The target is a DUF2274 domain-containing protein from Sphingomonadales.

Target sequence: MIRLPKLPDKTPIKLAITIMPDLDEKLRAYASFYKDFYGNEESVSSLVPAILEAFLEGDREFSRRRKKSGAK

Starting binder sequence: GGVEIELELVGVSEEAREPLRVAIVEILDYVLDRALNGGDPPEERRRRALRLAEEYEDPLYDFVESAAERRRAS

In silico complex, binder last:
Amino acid sequence: MIRLPKLPDKTPIKLAITIMPDLDEKLRAYASFYKDFYGNEESVSSLVPAILEAFLEGDREFSRRRKKSGAK
Amino acid sequence: GGVEIELELVGVSEEAREPLRVAIVEILDYVLDRALNGGDPPEERRRRALRLAEEYEDPLYDFVESAAERRRAS
Repeated sequence: MIRLPKLPDKTPIKLAITIMPDLDEKLRAYASFYKDFYGNEESVSSLVPAILEAFLEGDREFSRRRKKSGAK
Repeated sequence: GGVEIELELVGVSEEAREPLRVAIVEILDYVLDRALNGGDPPEERRRRALRLAEEYEDPLYDFVESAAERRRAS
């Protein structure tokens, strides 16, 4: 009997995402703002997951009031 | 004709790649519009972005968590 837990797939897969020039301009504007604010330059490809993370975290807070942490 | 950006994904099946591509593009477009313009885009766009985030929650979180781990390791 073989019981195999779901193995974590640690092998990254490169995915090329085609974006419209308008979105590319927005990404580069954000990267420029980031560099001006923090003083270090980040590539577009490393900013994408950070932007997504901020959206996902913000959605949880935004979609509901803090449920268990000090709600009055 | 567009511009290509290259992302590293972890734990994404071949069948999920294309739908995830679409979701990432739509969410990025919304978030960047909001971030750069200082105002809120139309509510319809917000709701669409949230629907995509809910639909692809698992692969999106796997992607962002994997990328965050790589940043801390480097």

All complexes described here are computer models, and every binding outcome is a prediction drawn from them, not a measurement.

Candidate 1. The binder's strand residue L9 forms a backbone hydrogen bond with target I13 and rests against target L15. What does swapping L to I at position 9 do?

Result: Predicted binding is about the same, so the starting binder remains the working design. Isoleucine keeps both interactions, which suggests that either hydrophobic shape fits.

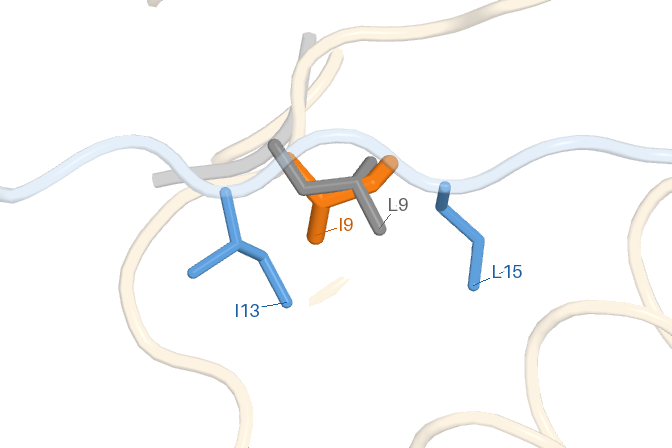
L to I at position 9, with the old side chain gray, the new one orange and target I13 and L15 blue. Each close-up shows one of several predicted models, with close polar atoms joined by dashes; a bond that most other predictions lack is treated as absent in the text.

Candidate 2. What follows from L to V at position 7, E to Q at 8, L to A at 28 and L to Y at 36? Binder L7 pairs with target L15 and touches I17, S45 and V48, while binder E8 meets target P12. Binder L28 contacts target L23, V48, I51 and L52, and binder L36 contacts target K26, A29 and Y30.

Result: This candidate is predicted to bind more weakly. Valine keeps the strand pairing and tyrosine hydrogen-bonds to the target backbone, but glutamine and alanine make little contact. Losing leucine's hydrophobic bulk at 28 is a plausible cause, though no swap is isolated.

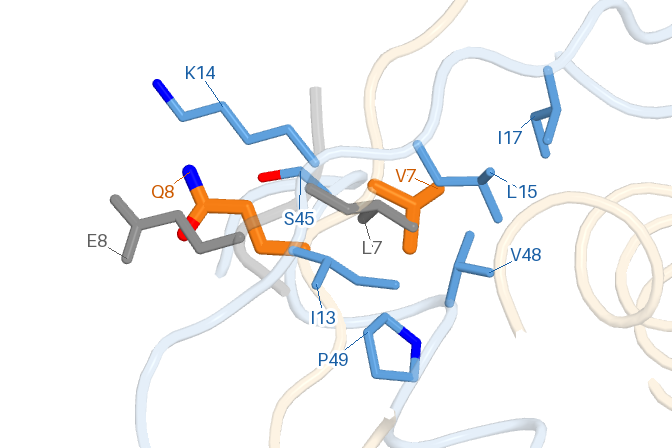
L to V at position 7 and E to Q at 8, near target I13, L15, I17 and V48.

Candidate 3. In the binder's first helix, R17 lies against target I13. Does reversing its charge, R to E at position 17, matter?

Result: The model shows no real change in binding. Glutamate touches target I13 and L15, and charge probably counts for little beside these nonpolar residues.

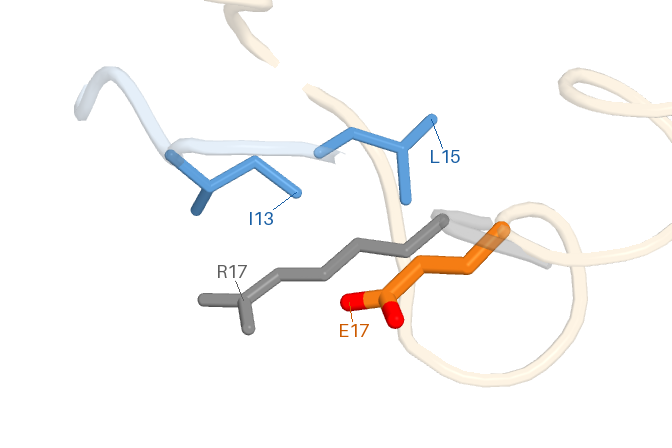
R to E at position 17, beside target I13 and L15.

Candidate 4. Binder V10 touches target K10 and P12, binder V31 target I51 and F55, binder A35 target Y30, and binder L50 target F55 and D59. How do V to E at position 10, V to F at 31, A to I at 35 and L to M at 50 fare together?

Result: The candidate is predicted to bind about as tightly as the working design. Phenylalanine adds target Y30 and A54, isoleucine keeps Y30, methionine trades F55 for F62, and glutamate makes little contact. Gains and losses may cancel.

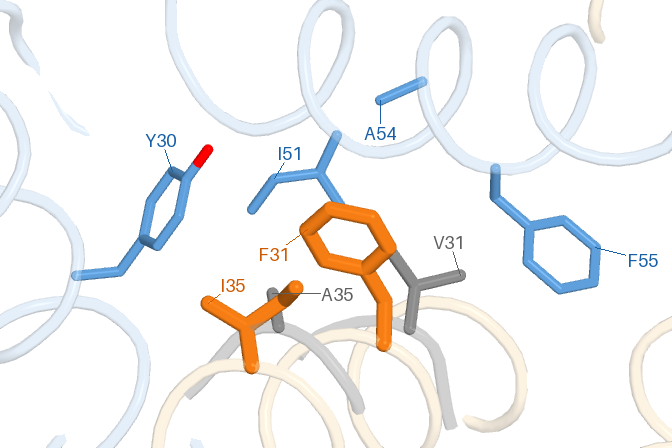
V to F at position 31 and A to I at 35, with target Y30, I51, A54 and F55.

Candidate 5. What about I to W at position 5, V to E at 10, R to H at 21 and V to Y at 31? Binder I5 pairs with target I17 and touches V44, binder R21 meets target L15 and I17, and both valines sit as just described.

Result: Expected binding holds level. Tryptophan reaches target I19, L27 and V48 and hydrogen-bonds to D24, while histidine bonds to the backbone of target T18. Tyrosine exchanges target F55 for Y30 and A54, and glutamate keeps only P12. The contacts do not explain why these additions bring no net gain.

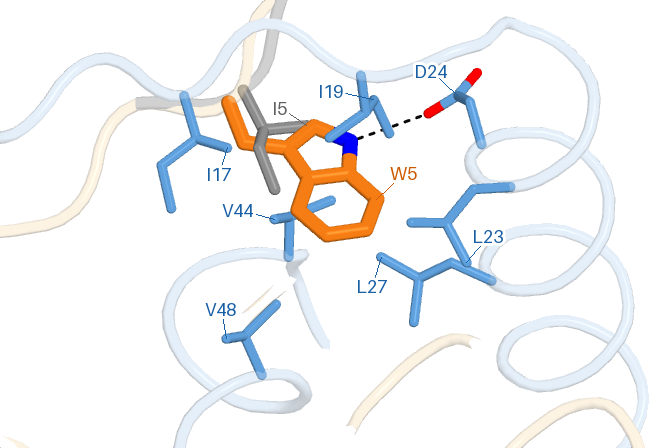
I to W at position 5, among target I17, I19, D24, L27, V44 and V48.

Candidate 6. Binder R17 still leans on target I13. What happens with a nonpolar replacement, R to I at position 17?

Result: Again, predicted binding hardly moves. Isoleucine only grazes target L15, so arginine's contact with I13 seems dispensable.

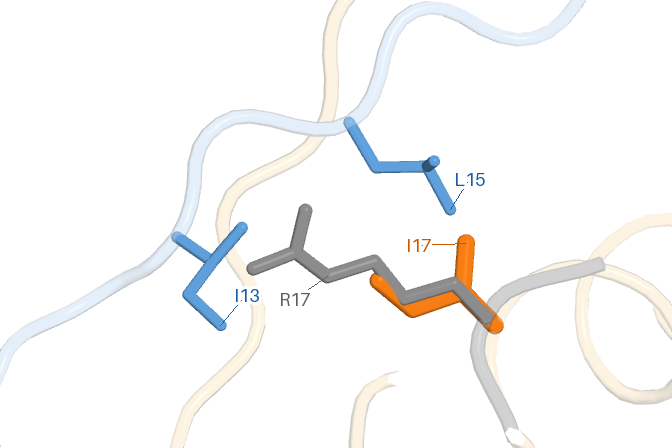
R to I at position 17, near target I13 and L15.

Candidate 7. Late in the binder's first helix, L36 sits against target K26, A29 and Y30. What is the effect of L to F at position 36?

Result: This candidate is predicted to bind more tightly and becomes the working design. Phenylalanine has the same neighbors, but its broad ring may cover them better. Elsewhere, binder I5 and V12 gain contacts, while binder D29 loses its salt bridge to target K26.

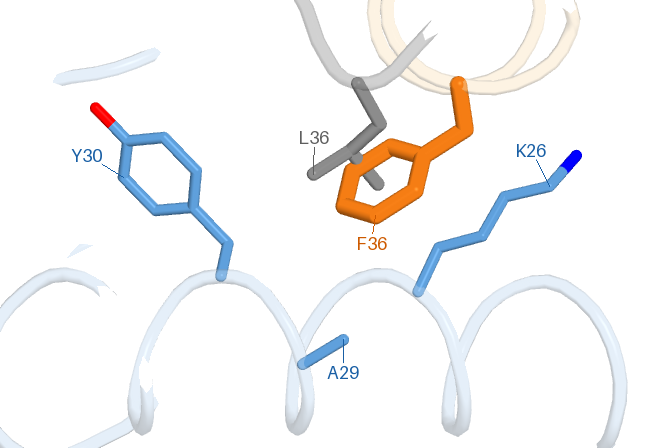
L to F at position 36, with target K26, A29 and Y30.

Candidate 8. One helical turn away, binder L32 now touches target L23, K26 and L27. How does L to M at position 32 compare?

Result: Tighter binding is predicted, and M32 joins F36 in the working design. Methionine keeps those contacts and also reaches target Y30 and I51. Its flexible, unbranched chain probably spans this hydrophobic patch more fully than leucine can.

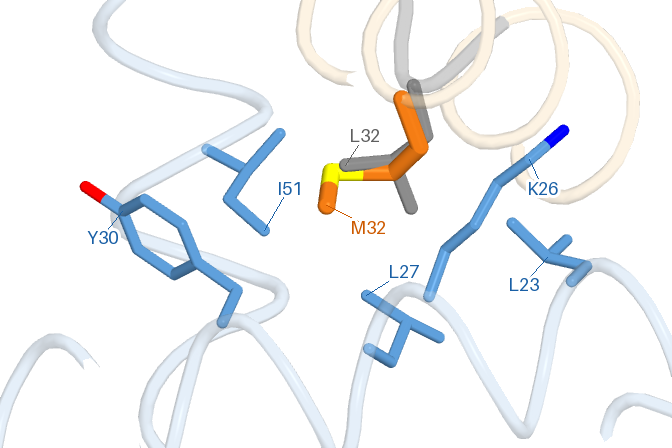
L to M at position 32, among target L23, K26, L27, Y30 and I51.

Candidate 9. Binder L28, in the same helix, contacts target V48, I51 and L52. What comes of L to W at position 28?

Result: The candidate is predicted to bind far more weakly and is dropped. The model cannot place it reliably, so its contacts are unknown. Tryptophan may simply be too large for this central site.

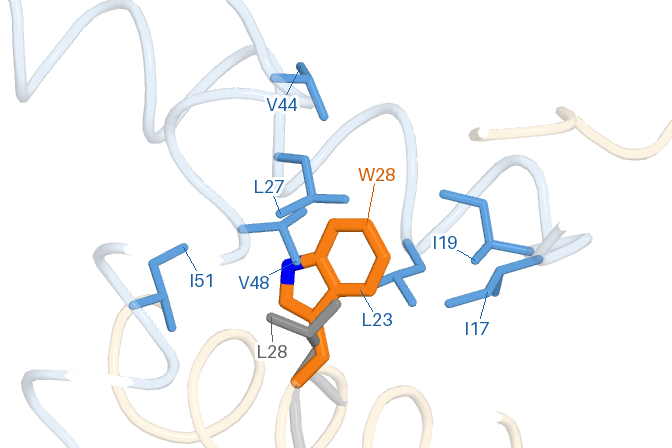
L to W at position 28, with target L23, L27, V48 and I51.

Candidate 10. What do G to P at position 2, A to K at 16, R to W at 17 and Y to R at 61 do together? Binder G2 skims target T18 and I19, binder A16 has no lasting contact, and binder R17 meets target I13. In the second helix, binder Y61 touches target L56 and hydrogen-bonds to E57.

Result: The combination is predicted to bind more tightly, and all four swaps enter the working design. Arginine keeps target L56 and forms a salt bridge with E57, while tryptophan covers target I13 and L15. Proline and lysine make little or no contact. The charge pair and the ring are the likeliest contributors, but neither is tested alone.

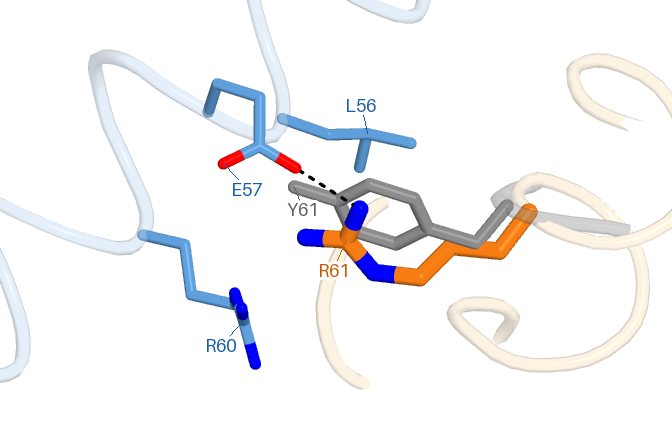
Y to R at position 61, beside target L56, E57 and R60.

Candidate 11. Binder V12, in a loop, touches target I13, and binder L50 touches target F55 and D59. Binder D29 and R46 only brush target L23 and D59, respectively. What follows from V to L at position 12, D to L at 29, R to K at 46 and L to I at 50?

Result: Weaker binding is predicted. Binder L29 settles against target L23, but L12 loosens from target I13, K46 stays marginal, and I50 shifts to target E61. Binder G11 also loses its backbone bonds to target D9 and T11. The disturbed loop or the reduced cover of target F55 could be responsible.

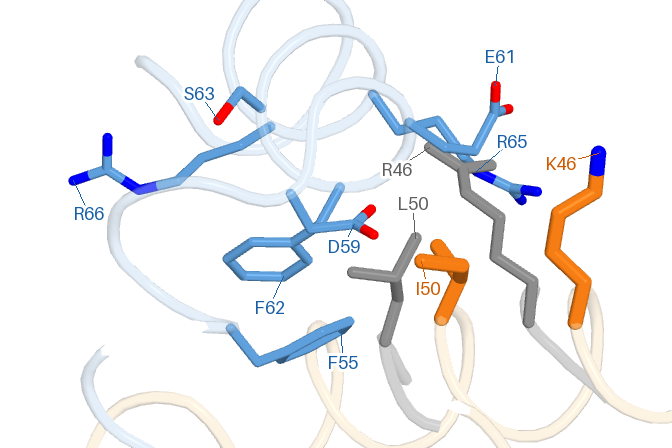
L to I at position 50 and R to K at 46, near target F55, D59 and E61.

Candidate 12. Binder E54, in the second helix, has no consistent target partner. Does E to D at position 54 change anything?

Result: Computed binding is much the same, so the swap is not kept. Aspartate forms a salt bridge with target R60, and binder R34 forms one with target D59. Such pairs may add little where water competes for the charges.

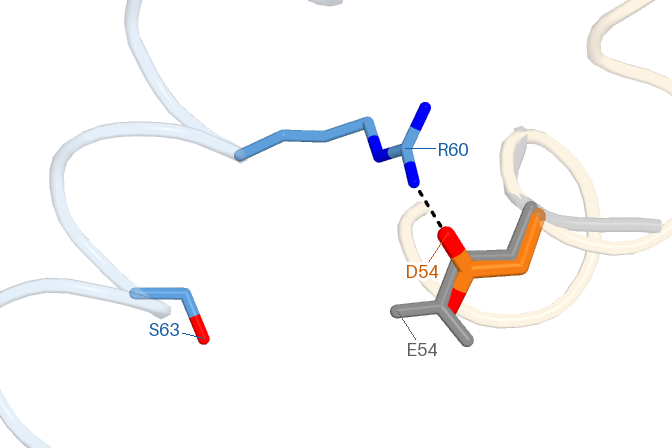
E to D at position 54, near target R60 and S63.

Candidate 13. How does the binder respond to I to A at position 5, L to M at 7, V to D at 64 and R to E at 71? Binder I5 touches target I17, I19, V44 and S45, and binder L7 touches target I17 and V48. Binder V64 meets target E53, while binder R71 grazes target E42.

Result: It is predicted to bind far more weakly. Methionine preserves leucine's contacts, but alanine retains only target I17, both new acids make little or no contact, and binder G11 loses its backbone bonds. Lost hydrophobic contact at 5 and repulsion between binder D64 and target E53 are both plausible causes.

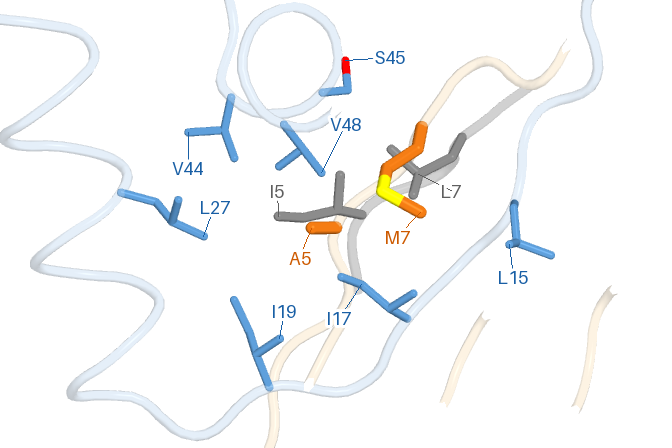
L to M at position 7 and I to A at 5, with target I17, I19, V44, S45 and V48.

Candidate 14. Binder M32 contacts target L23, K26, L27, Y30 and I51. What does M to L at position 32 do in the current working design?

Result: With leucine back, the design is predicted to bind more weakly. The side chain no longer reaches target Y30 or I51, and binder G11 loses its bond to target D9. This supports the idea that methionine's reach matters.

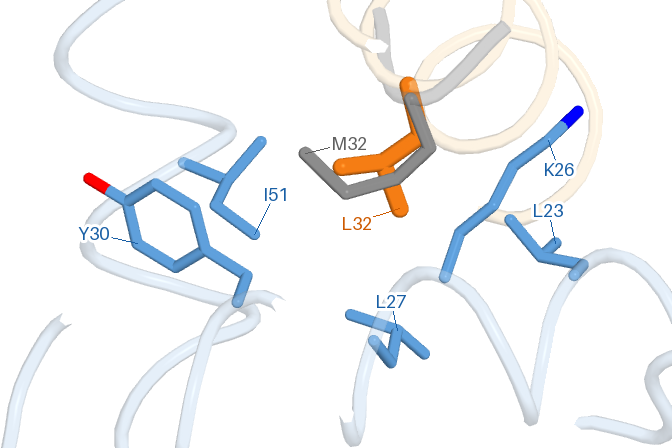
M to L at position 32, among target L23, K26, L27, Y30 and I51.

Candidate 15. On the binder's strand, E8 rests against target P12. What is the effect of E to P at position 8?

Result: Predicted binding weakens, so glutamate stays. Proline only brushes target I13, binder E6 loses target K14, and binder G11 loses its backbone bonds. With a constrained backbone and no amide hydrogen, proline probably distorts the strand.

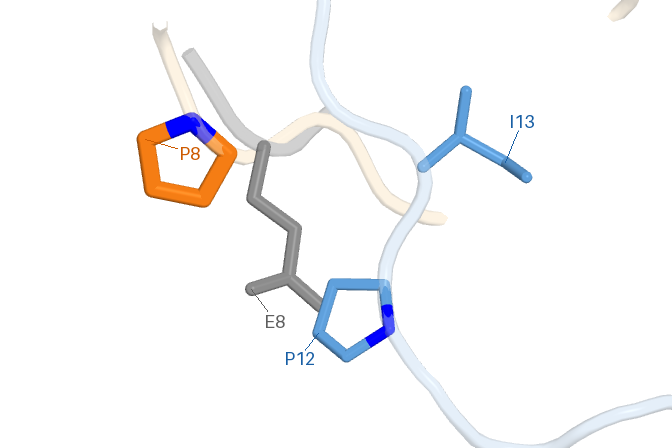
E to P at position 8, beside target P12 and I13.

Candidate 16. What happens with E to T at position 4, L to V at 9, V to I at 12 and M to L at 32? Binder E4 skims target A16 through T18, binder L9 touches target I13 and L15, and binder V12 touches target I13. Binder M32 spans the patch described above.

Result: This candidate is predicted to bind more weakly and is set aside. Threonine stays peripheral, the side chains at 9 and 12 loosen from target I13, leucine gives up target Y30 and I51, and binder G11 loses its backbone bonds. The swap at 32 is unfavorable alone, so it likely explains at least part of the decline.

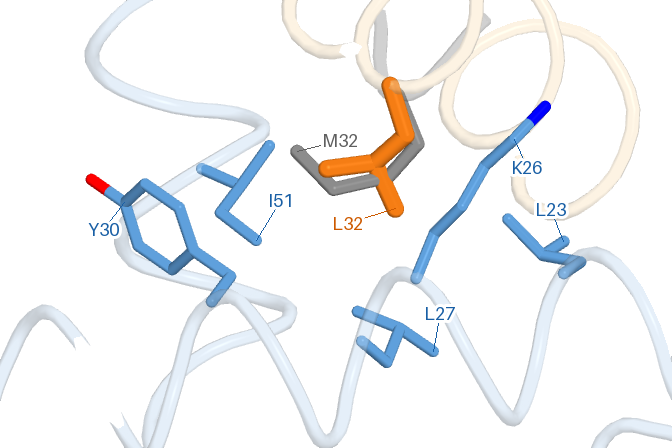
M to L at position 32, with target L23, K26, L27, Y30 and I51.

The best design is candidate 10, which carries P2, K16, W17, M32, F36 and R61. It is predicted to bind far more tightly than the starting binder, and its interface is modeled with confidence.

Final binder sequence: GPVEIELELVGVSEEKWEPLRVAIVEILDYVMDRAFNGGDPPEERRRRALRLAEEYEDPLRDFVESAAERRRAS

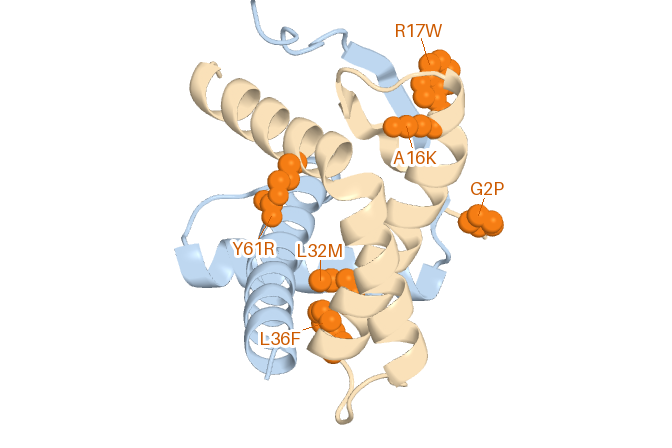
The whole final complex, with the target pale blue, the binder pale orange and side chains that differ from the start as orange spheres.

The predictions favor a binder strand whose positions 3, 5, 7 and 9 pair with the backbone of target I19, I17, L15 and I13, with hydrophobic side chains at 5, 7 and 9. Binder G11 extends this pairing, and its bonds are missing from several candidates with weaker predicted binding.

On the binder's helices, they favor a medium-sized hydrophobic residue at 28, methionine at 32 and phenylalanine at 36, the last two supported by single swaps. Binder I24, I27, V31, L50 and F63 cover the nonpolar surface around target L52 and F55. Tryptophan at 17 and arginine at 61, opposite target E57, are favored as part of a group.

The predictions argue against proline at binder position 8, tryptophan at 28 and leucine at 32. Less certainly, because these swaps come in combinations, they also disfavor alanine at 5 or 28, a larger residue at 12 and an acid at 64.